Side-chain changes in a minibinder against a bacterial S1 domain

The site on the S1 motif domain of Enterobacter sp. polyribonucleotide nucleotidyltransferase posed a mixed chemical problem. Exposed hydrophobic side chains lay among basic and acidic ones on its strands and loops, so a binder had to cover the nonpolar patches while accommodating the charges beside them. Nothing was measured in the laboratory: structures and outcomes alike were computed predictions.

Target sequence: GRIYNGKVTRIVDFGAFVAIGGGKEGLVHISQIADKRVEKVTDYLQMGQEVPVKVLEVDRQGRVRLSIK

Starting minibinder, 92 residues: MSEVERLAMQLEEVADEIERLNPNIYVFIEVDRQEDENGEIYYVASVVVYNKNKEELILHHVYLDTEEELIEALKEGLKILKKVLEKVKAAQ

Here is the predicted structure of the unmutated complex.
């Protein structure tokens, strides 16, 4: 996947939604935040944070799956 | 095809049907084999069901040490999704 400079737009218990430009948004699942067992998203990410993300896939509903790892 | 791959495909199939029947429900599935900072292998089983309209969340998310534990966690996740599907069908 492609790498984008993303911006965290929403934090939920299971991950973070990240804007990647062009009106597109993807989900960084909690398991994709770091090279370890992440228990709490807010220990690593905050609203408005800019973070490089890699596109893993786009599912059949057009939702973008992202990884920080 | 491995048992993990088979279960992951079944999870995606049920998730797709749930979302087709009720587009306000989001189902996210993560099945992965990962390496920690010390080089130790661990597994992720995650099944998330989020009903946007009711702001309801079912979160089945576990980290596991073995593939056998992963298989069992995926079987439990599949039971969860099948129950959700039955509820969605009943609401039709």

In the starting model, three binder strands faced the target. Binder F28 lay against target L27 and R65, binder V48 and L57 against target F14, and binder Y42 and Y63 along the target loop from K36 to V38. From the binder's first helix, D16 and E19 formed salt bridges with target R60 and R63. Each step was made from, and compared with, the best design so far, called the baseline.

Step 1 tried Q to A at position 34, and modelled binding held about steady. On the binder's first strand, the glutamine had hydrogen-bonded to target K69 and the backbone of target S31, whereas alanine made no lasting contact. These bonds apparently contributed little overall, as can happen when water is an equally good partner. The baseline kept Q34.

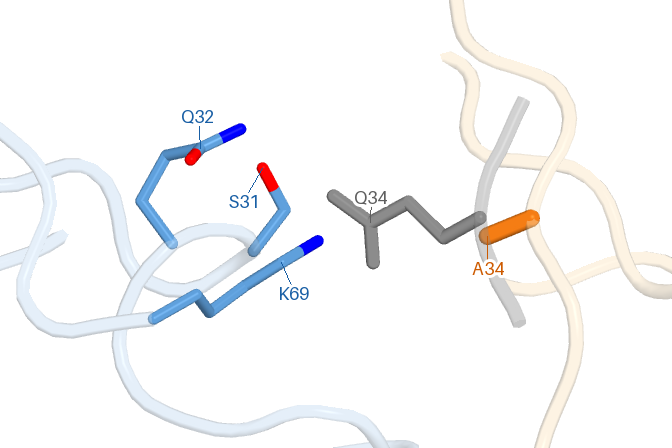
Q to A at position 34, with the old side chain in gray, the new one in orange, and target S31, Q32 and K69 in blue. The close-ups each come from a single predicted structure, whose polar contacts are dashed; the text follows the consensus of the predictions, so the two can differ.

For the step 2 variant, Q to E at position 34, binding was expected to be weaker than the baseline's. The variant could not be placed reliably on the target, leaving its contacts unknown. Since alanine had been tolerated, the cost probably came from adding a carboxylate, even with target K69 nearby, more than from losing the amide. The mutation was dropped.

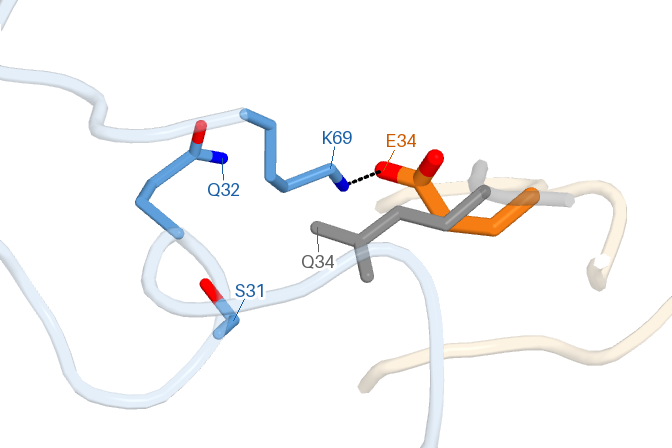
Q to E at position 34, with target S31, Q32 and K69.

In step 3, a variant with I to E at position 41 and L to F at position 59 was built from the baseline. It was predicted to be the stronger binder, and both mutations were carried forward. Position 41, on the second strand, had no stable target contact before or after. On the third strand, L59 had only grazed target D13 and F14, and F59 held no persistent contact in this model. The contacts did not explain the gain, and neither mutation could be credited alone.

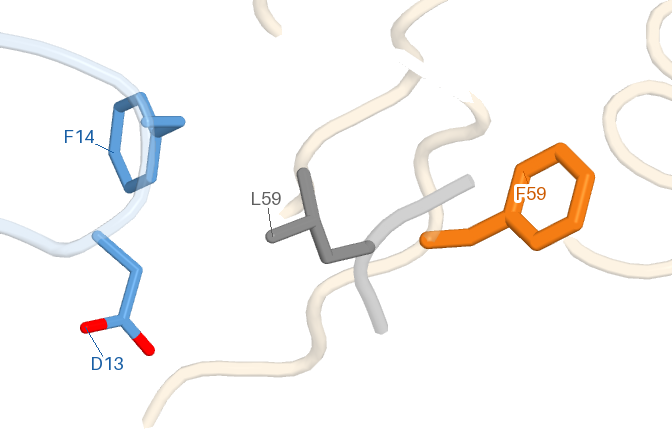
L to F at position 59, with target D13 and F14.

Introducing D to K at position 36 in step 4 greatly decreased predicted affinity. The first-strand aspartate had only brushed target D35, and the lysine variant gave no dependable bound structure. A positive charge near a target acid might have seemed favorable, and the sparse contacts left the loss unexplained. D36 was retained.

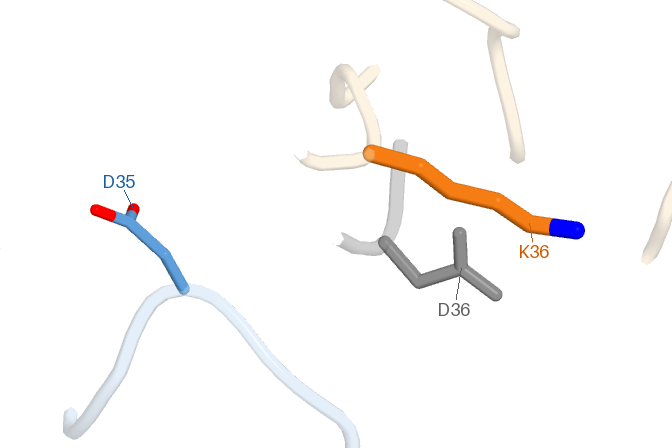
D to K at position 36, with target D35.

Were the binder to take on Y to K at position 63, as in step 5, the predicted result would be a large loss of binding. From the third strand, the tyrosine had rested against target S31, R37 and V38 and hydrogen-bonded to the V38 backbone. The variant's placement was uncertain, but lysine plausibly gave up the ring's packing while bringing a positive charge toward target R37. It was not adopted.

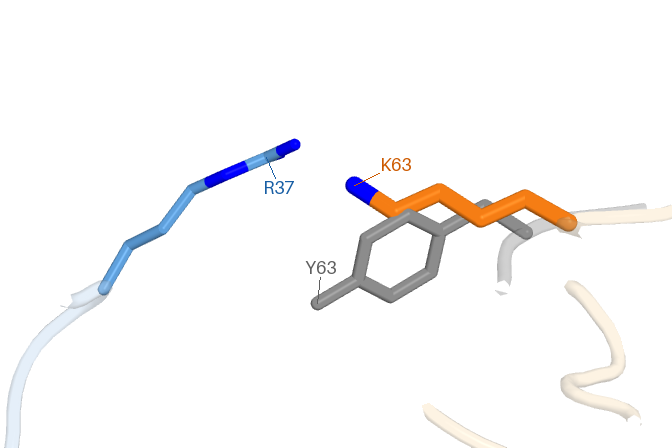
Y to K at position 63, with target R37 and the old binder laid onto the new pose.

Step 6 looked at D to Y at position 32 together with Y to N at position 63, and the prediction was sharply reduced binding. Binder D32, on the first strand, had held no regular target contact, and no trustworthy complex emerged for the variant. Asparagine was probably too small to replace the tyrosine against the target loop, although a cost at position 32 could not be excluded. Both mutations were discarded.

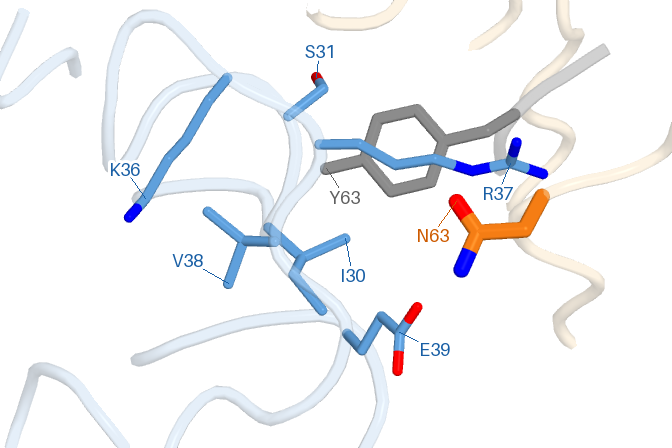
Y to N at position 63, with target I30, S31, K36, R37, V38 and E39.

Step 7 tried Y to E at position 42 with E to W at position 56, and computed binding stayed about level. On the second strand, position 42 exchanged packing against target R37 for a salt bridge with it. In a binder loop, E56 had scarcely reached target F14, whereas W56 lay against D13 and F14 and hydrogen-bonded to D13. Meanwhile, binder Y63 lost its hold on target V38, and binder D65 its salt bridge with R37. Gains and losses may have cancelled, and the baseline was unchanged.

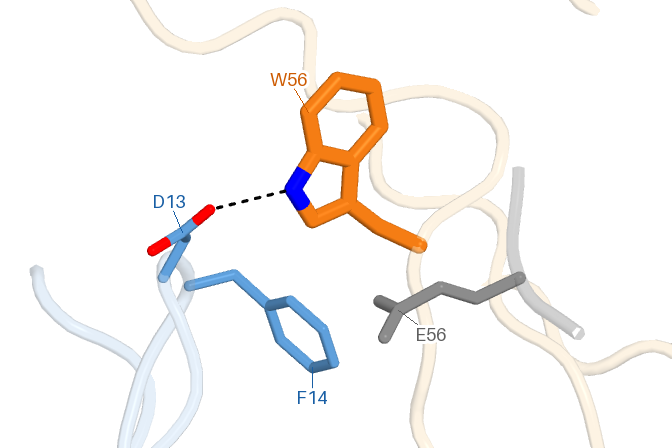
E to W at position 56, with target D13 and F14.

For D to H at position 65, in step 8, binding was expected to be stronger than the baseline's. This loop residue traded its salt bridge with target R37 for a hydrogen bond, and binder K54 gained packing against target R10. The local exchange offered no obvious reason for an improvement, so the benefit may have arisen elsewhere in the interface. H65 entered the baseline.

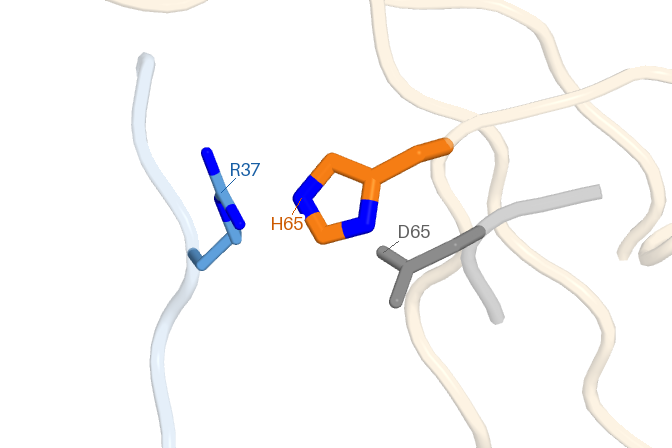
D to H at position 65, with target R37.

The step 9 variant carried K to Y at position 54 and was modelled as a stronger binder than the baseline. Both side chains reached from a binder loop to lie against target R10 and F17, but a hydrogen bond to target E25 replaced the lysine's salt bridge. Elsewhere, binder Y63 gained contact with target E39, while H65 lost its hydrogen bond to target R37. An aromatic ring can suit arginine and phenylalanine neighbors, though any such advantage may have depended on the surrounding sequence. Y54 was carried forward.

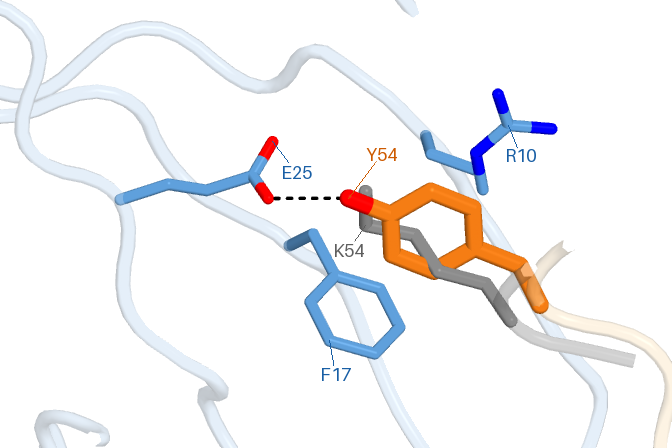
K to Y at position 54, with target R10, F17 and E25.

Introducing Y to G at position 26 in step 10 lowered predicted affinity by a wide margin. The first-strand tyrosine had leaned on target R63, which glycine hardly reached, and binder Y50, Y54 and Y63 also lost contacts. Glycine favors strands poorly, so the mutation may have loosened the sheet as well as removing a packing surface. Y26 stayed.

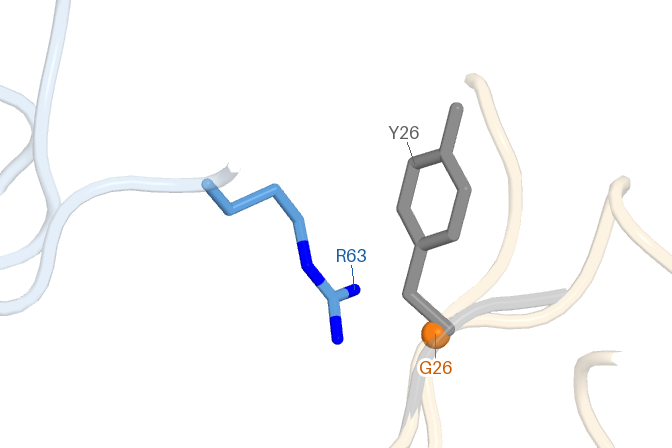
Y to G at position 26, with target R63.

When the binder took on Y to E at position 63 in step 11, the computed result was a loss of binding. Glutamate still lay against target R37 and formed a salt bridge with it, but the packing against target V38 and E39 and the bond to the V38 backbone disappeared. Binder H61 also left target I30. A complementary charge apparently could not replace the tyrosine's broader fit, consistent with the lysine and asparagine variants. The baseline kept Y63.

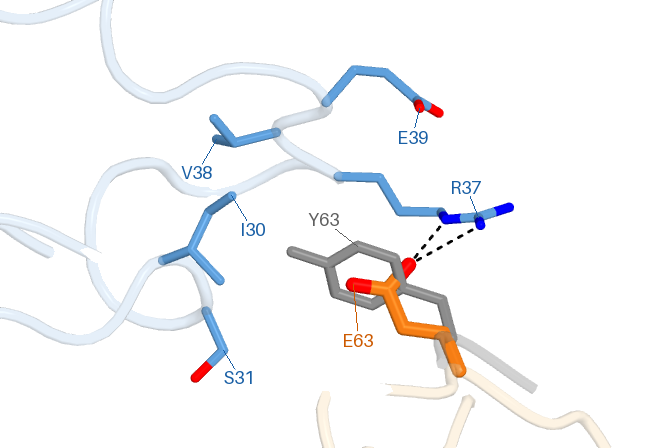
Y to E at position 63, with target I30, S31, R37, V38 and E39.

Step 12 examined H to D at position 65, and the prediction was enhanced binding. By then the histidine made only glancing contact with target R37, and aspartate restored the salt bridge. Binder Y42 gained a hydrogen bond to the backbone of target K36, while binder D36 lost a salt bridge with R37. This reversed step 8, yet both were predicted gains. Y54 had arrived in between, suggesting that the preference at position 65 depended on context. D65 returned to the baseline.

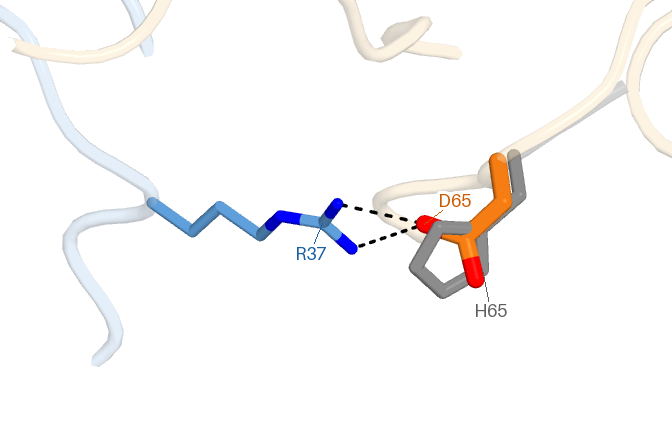
H to D at position 65, with target R37.

Step 13 tried E to H at position 30, and modelled binding dropped steeply. The first-strand glutamate had sat against target H29 and hydrogen-bonded to target Q32. Histidine kept both interactions and added a hydrogen bond to target S31, so these contacts did not account for the drop. Losing negative charge near target R65, its salt-bridge partner in the starting model, was one possible cause. E30 was retained.

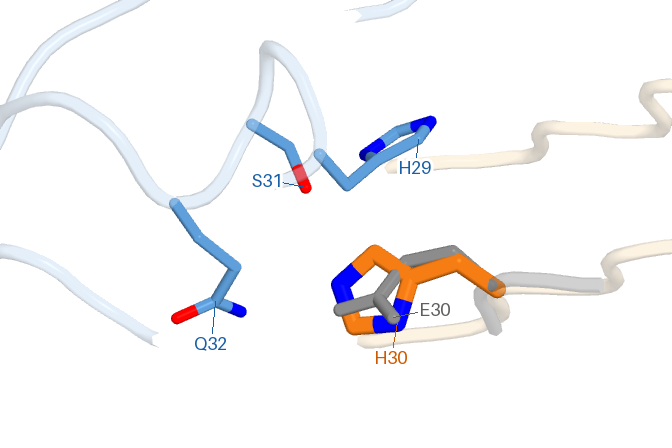
E to H at position 30, with target H29, S31 and Q32.

For E to T at position 56, in step 14, binding was expected to be slightly stronger than the baseline's. The glutamate had lain against target F14 with its charge close to target D13. Threonine kept the F14 contact and presumably relieved the repulsion, although binder Y26 lost its packing against target R63 and Y54 its bond to target E25. Tryptophan had also removed this charge in step 7, but a second mutation obscured its effect. T56 was adopted.

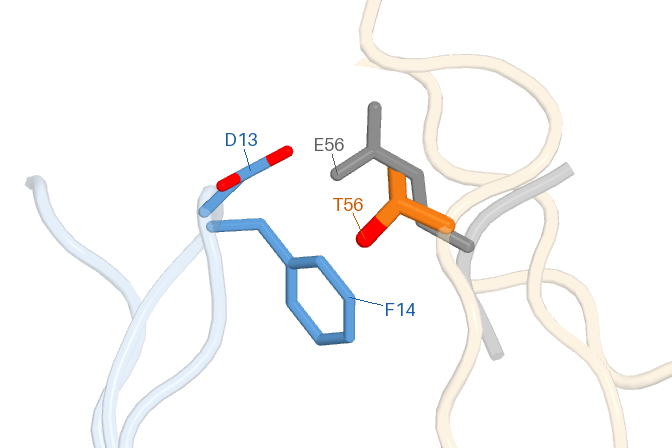
E to T at position 56, with target D13 and F14.

In step 15, a variant with F to V at position 28 and Y to M at position 50 was built from the baseline. It was predicted to be the weaker binder. On the first strand, F28 had spanned target L27, H29 and R65, while valine reached only L27. On the second, Y50 had covered target F14 and F17, while methionine met only F14. Reduced aromatic coverage was a likely cause, but the loss could not be divided between the mutations. Neither was kept.

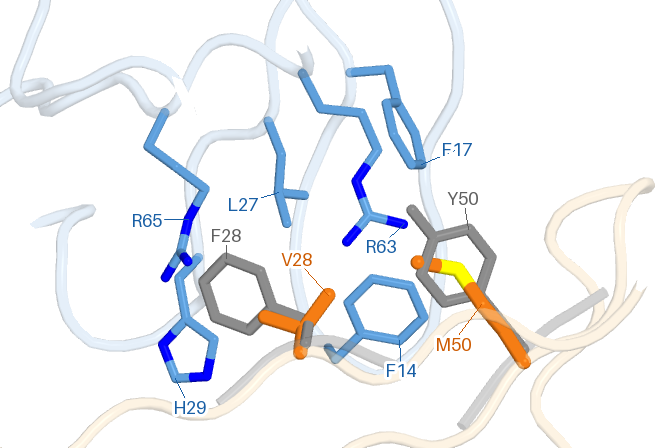
F to V at position 28 and Y to M at position 50, with target F14, F17, L27, H29, R63 and R65.

Introducing Y to K at position 54 in step 16 left predicted affinity essentially unchanged. Lysine preserved the packing against target R10 and F17 and regained the salt bridge with target E25. Tyrosine's advantage in step 9 therefore seemed conditional, since it was no longer evident with T56 and D65 present. The baseline kept Y54.

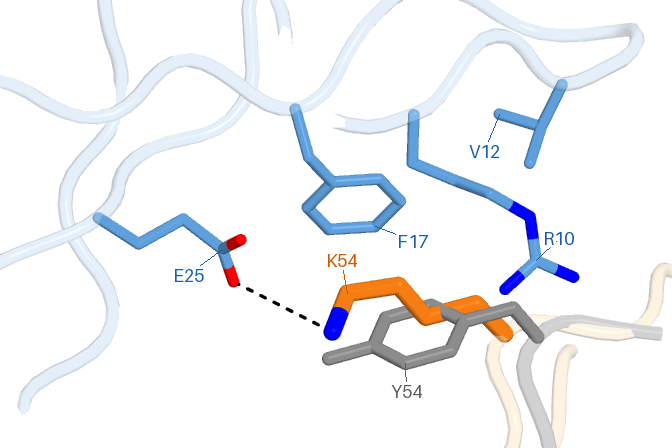
Y to K at position 54, with target R10, V12, F17 and E25.

The best design overall was the one from step 14: MSEVERLAMQLEEVADEIERLNPNIYVFIEVDRQEDENGEEYYVASVVVYNKNYETLIFHHVYLDTEEELIEALKEGLKILKKVLEKVKAAQ

It differed from the start by I to E at position 41, K to Y at position 54, E to T at position 56 and L to F at position 59. Its predicted binding was far better than the starting design's, and its interface was modelled with confidence. In that model, binder F59 did lie against target D13 and F14.

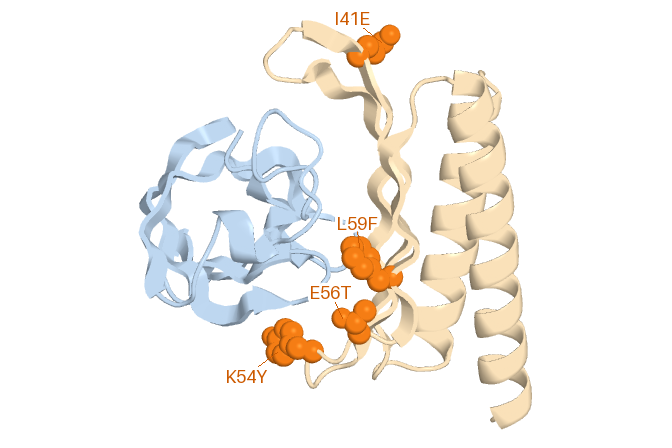
The whole final complex, with the target in pale blue, the binder in pale orange, and side chains that differ from the start as orange spheres.

Against this target, the predictions favored a sheet presenting broad aromatic side chains. The clearest case was binder Y63, along target R37 to E39. They also favored tyrosine over glycine at binder position 26, and the binder pair F28 and Y50 covering target L27, H29, F14 and F17. Binder acids complemented this packing: E30 was strongly preferred to histidine beside target H29 and Q32, while E12, D16, E19 and D65 paired with target arginines, although the helix acids were never varied and the preference at position 65 shifted. Binder position 54 accepted tyrosine or lysine in the final background, position 56 slightly favored neutral threonine beside target D13, and E41 and F59 were favored as a pair. The predictions argued against replacing Y63, shrinking the sheet's other interface aromatics at position 26 or at 28 and 50 together, and placing glutamate at position 34 or lysine at position 36 merely because an opposite charge lay nearby on the target.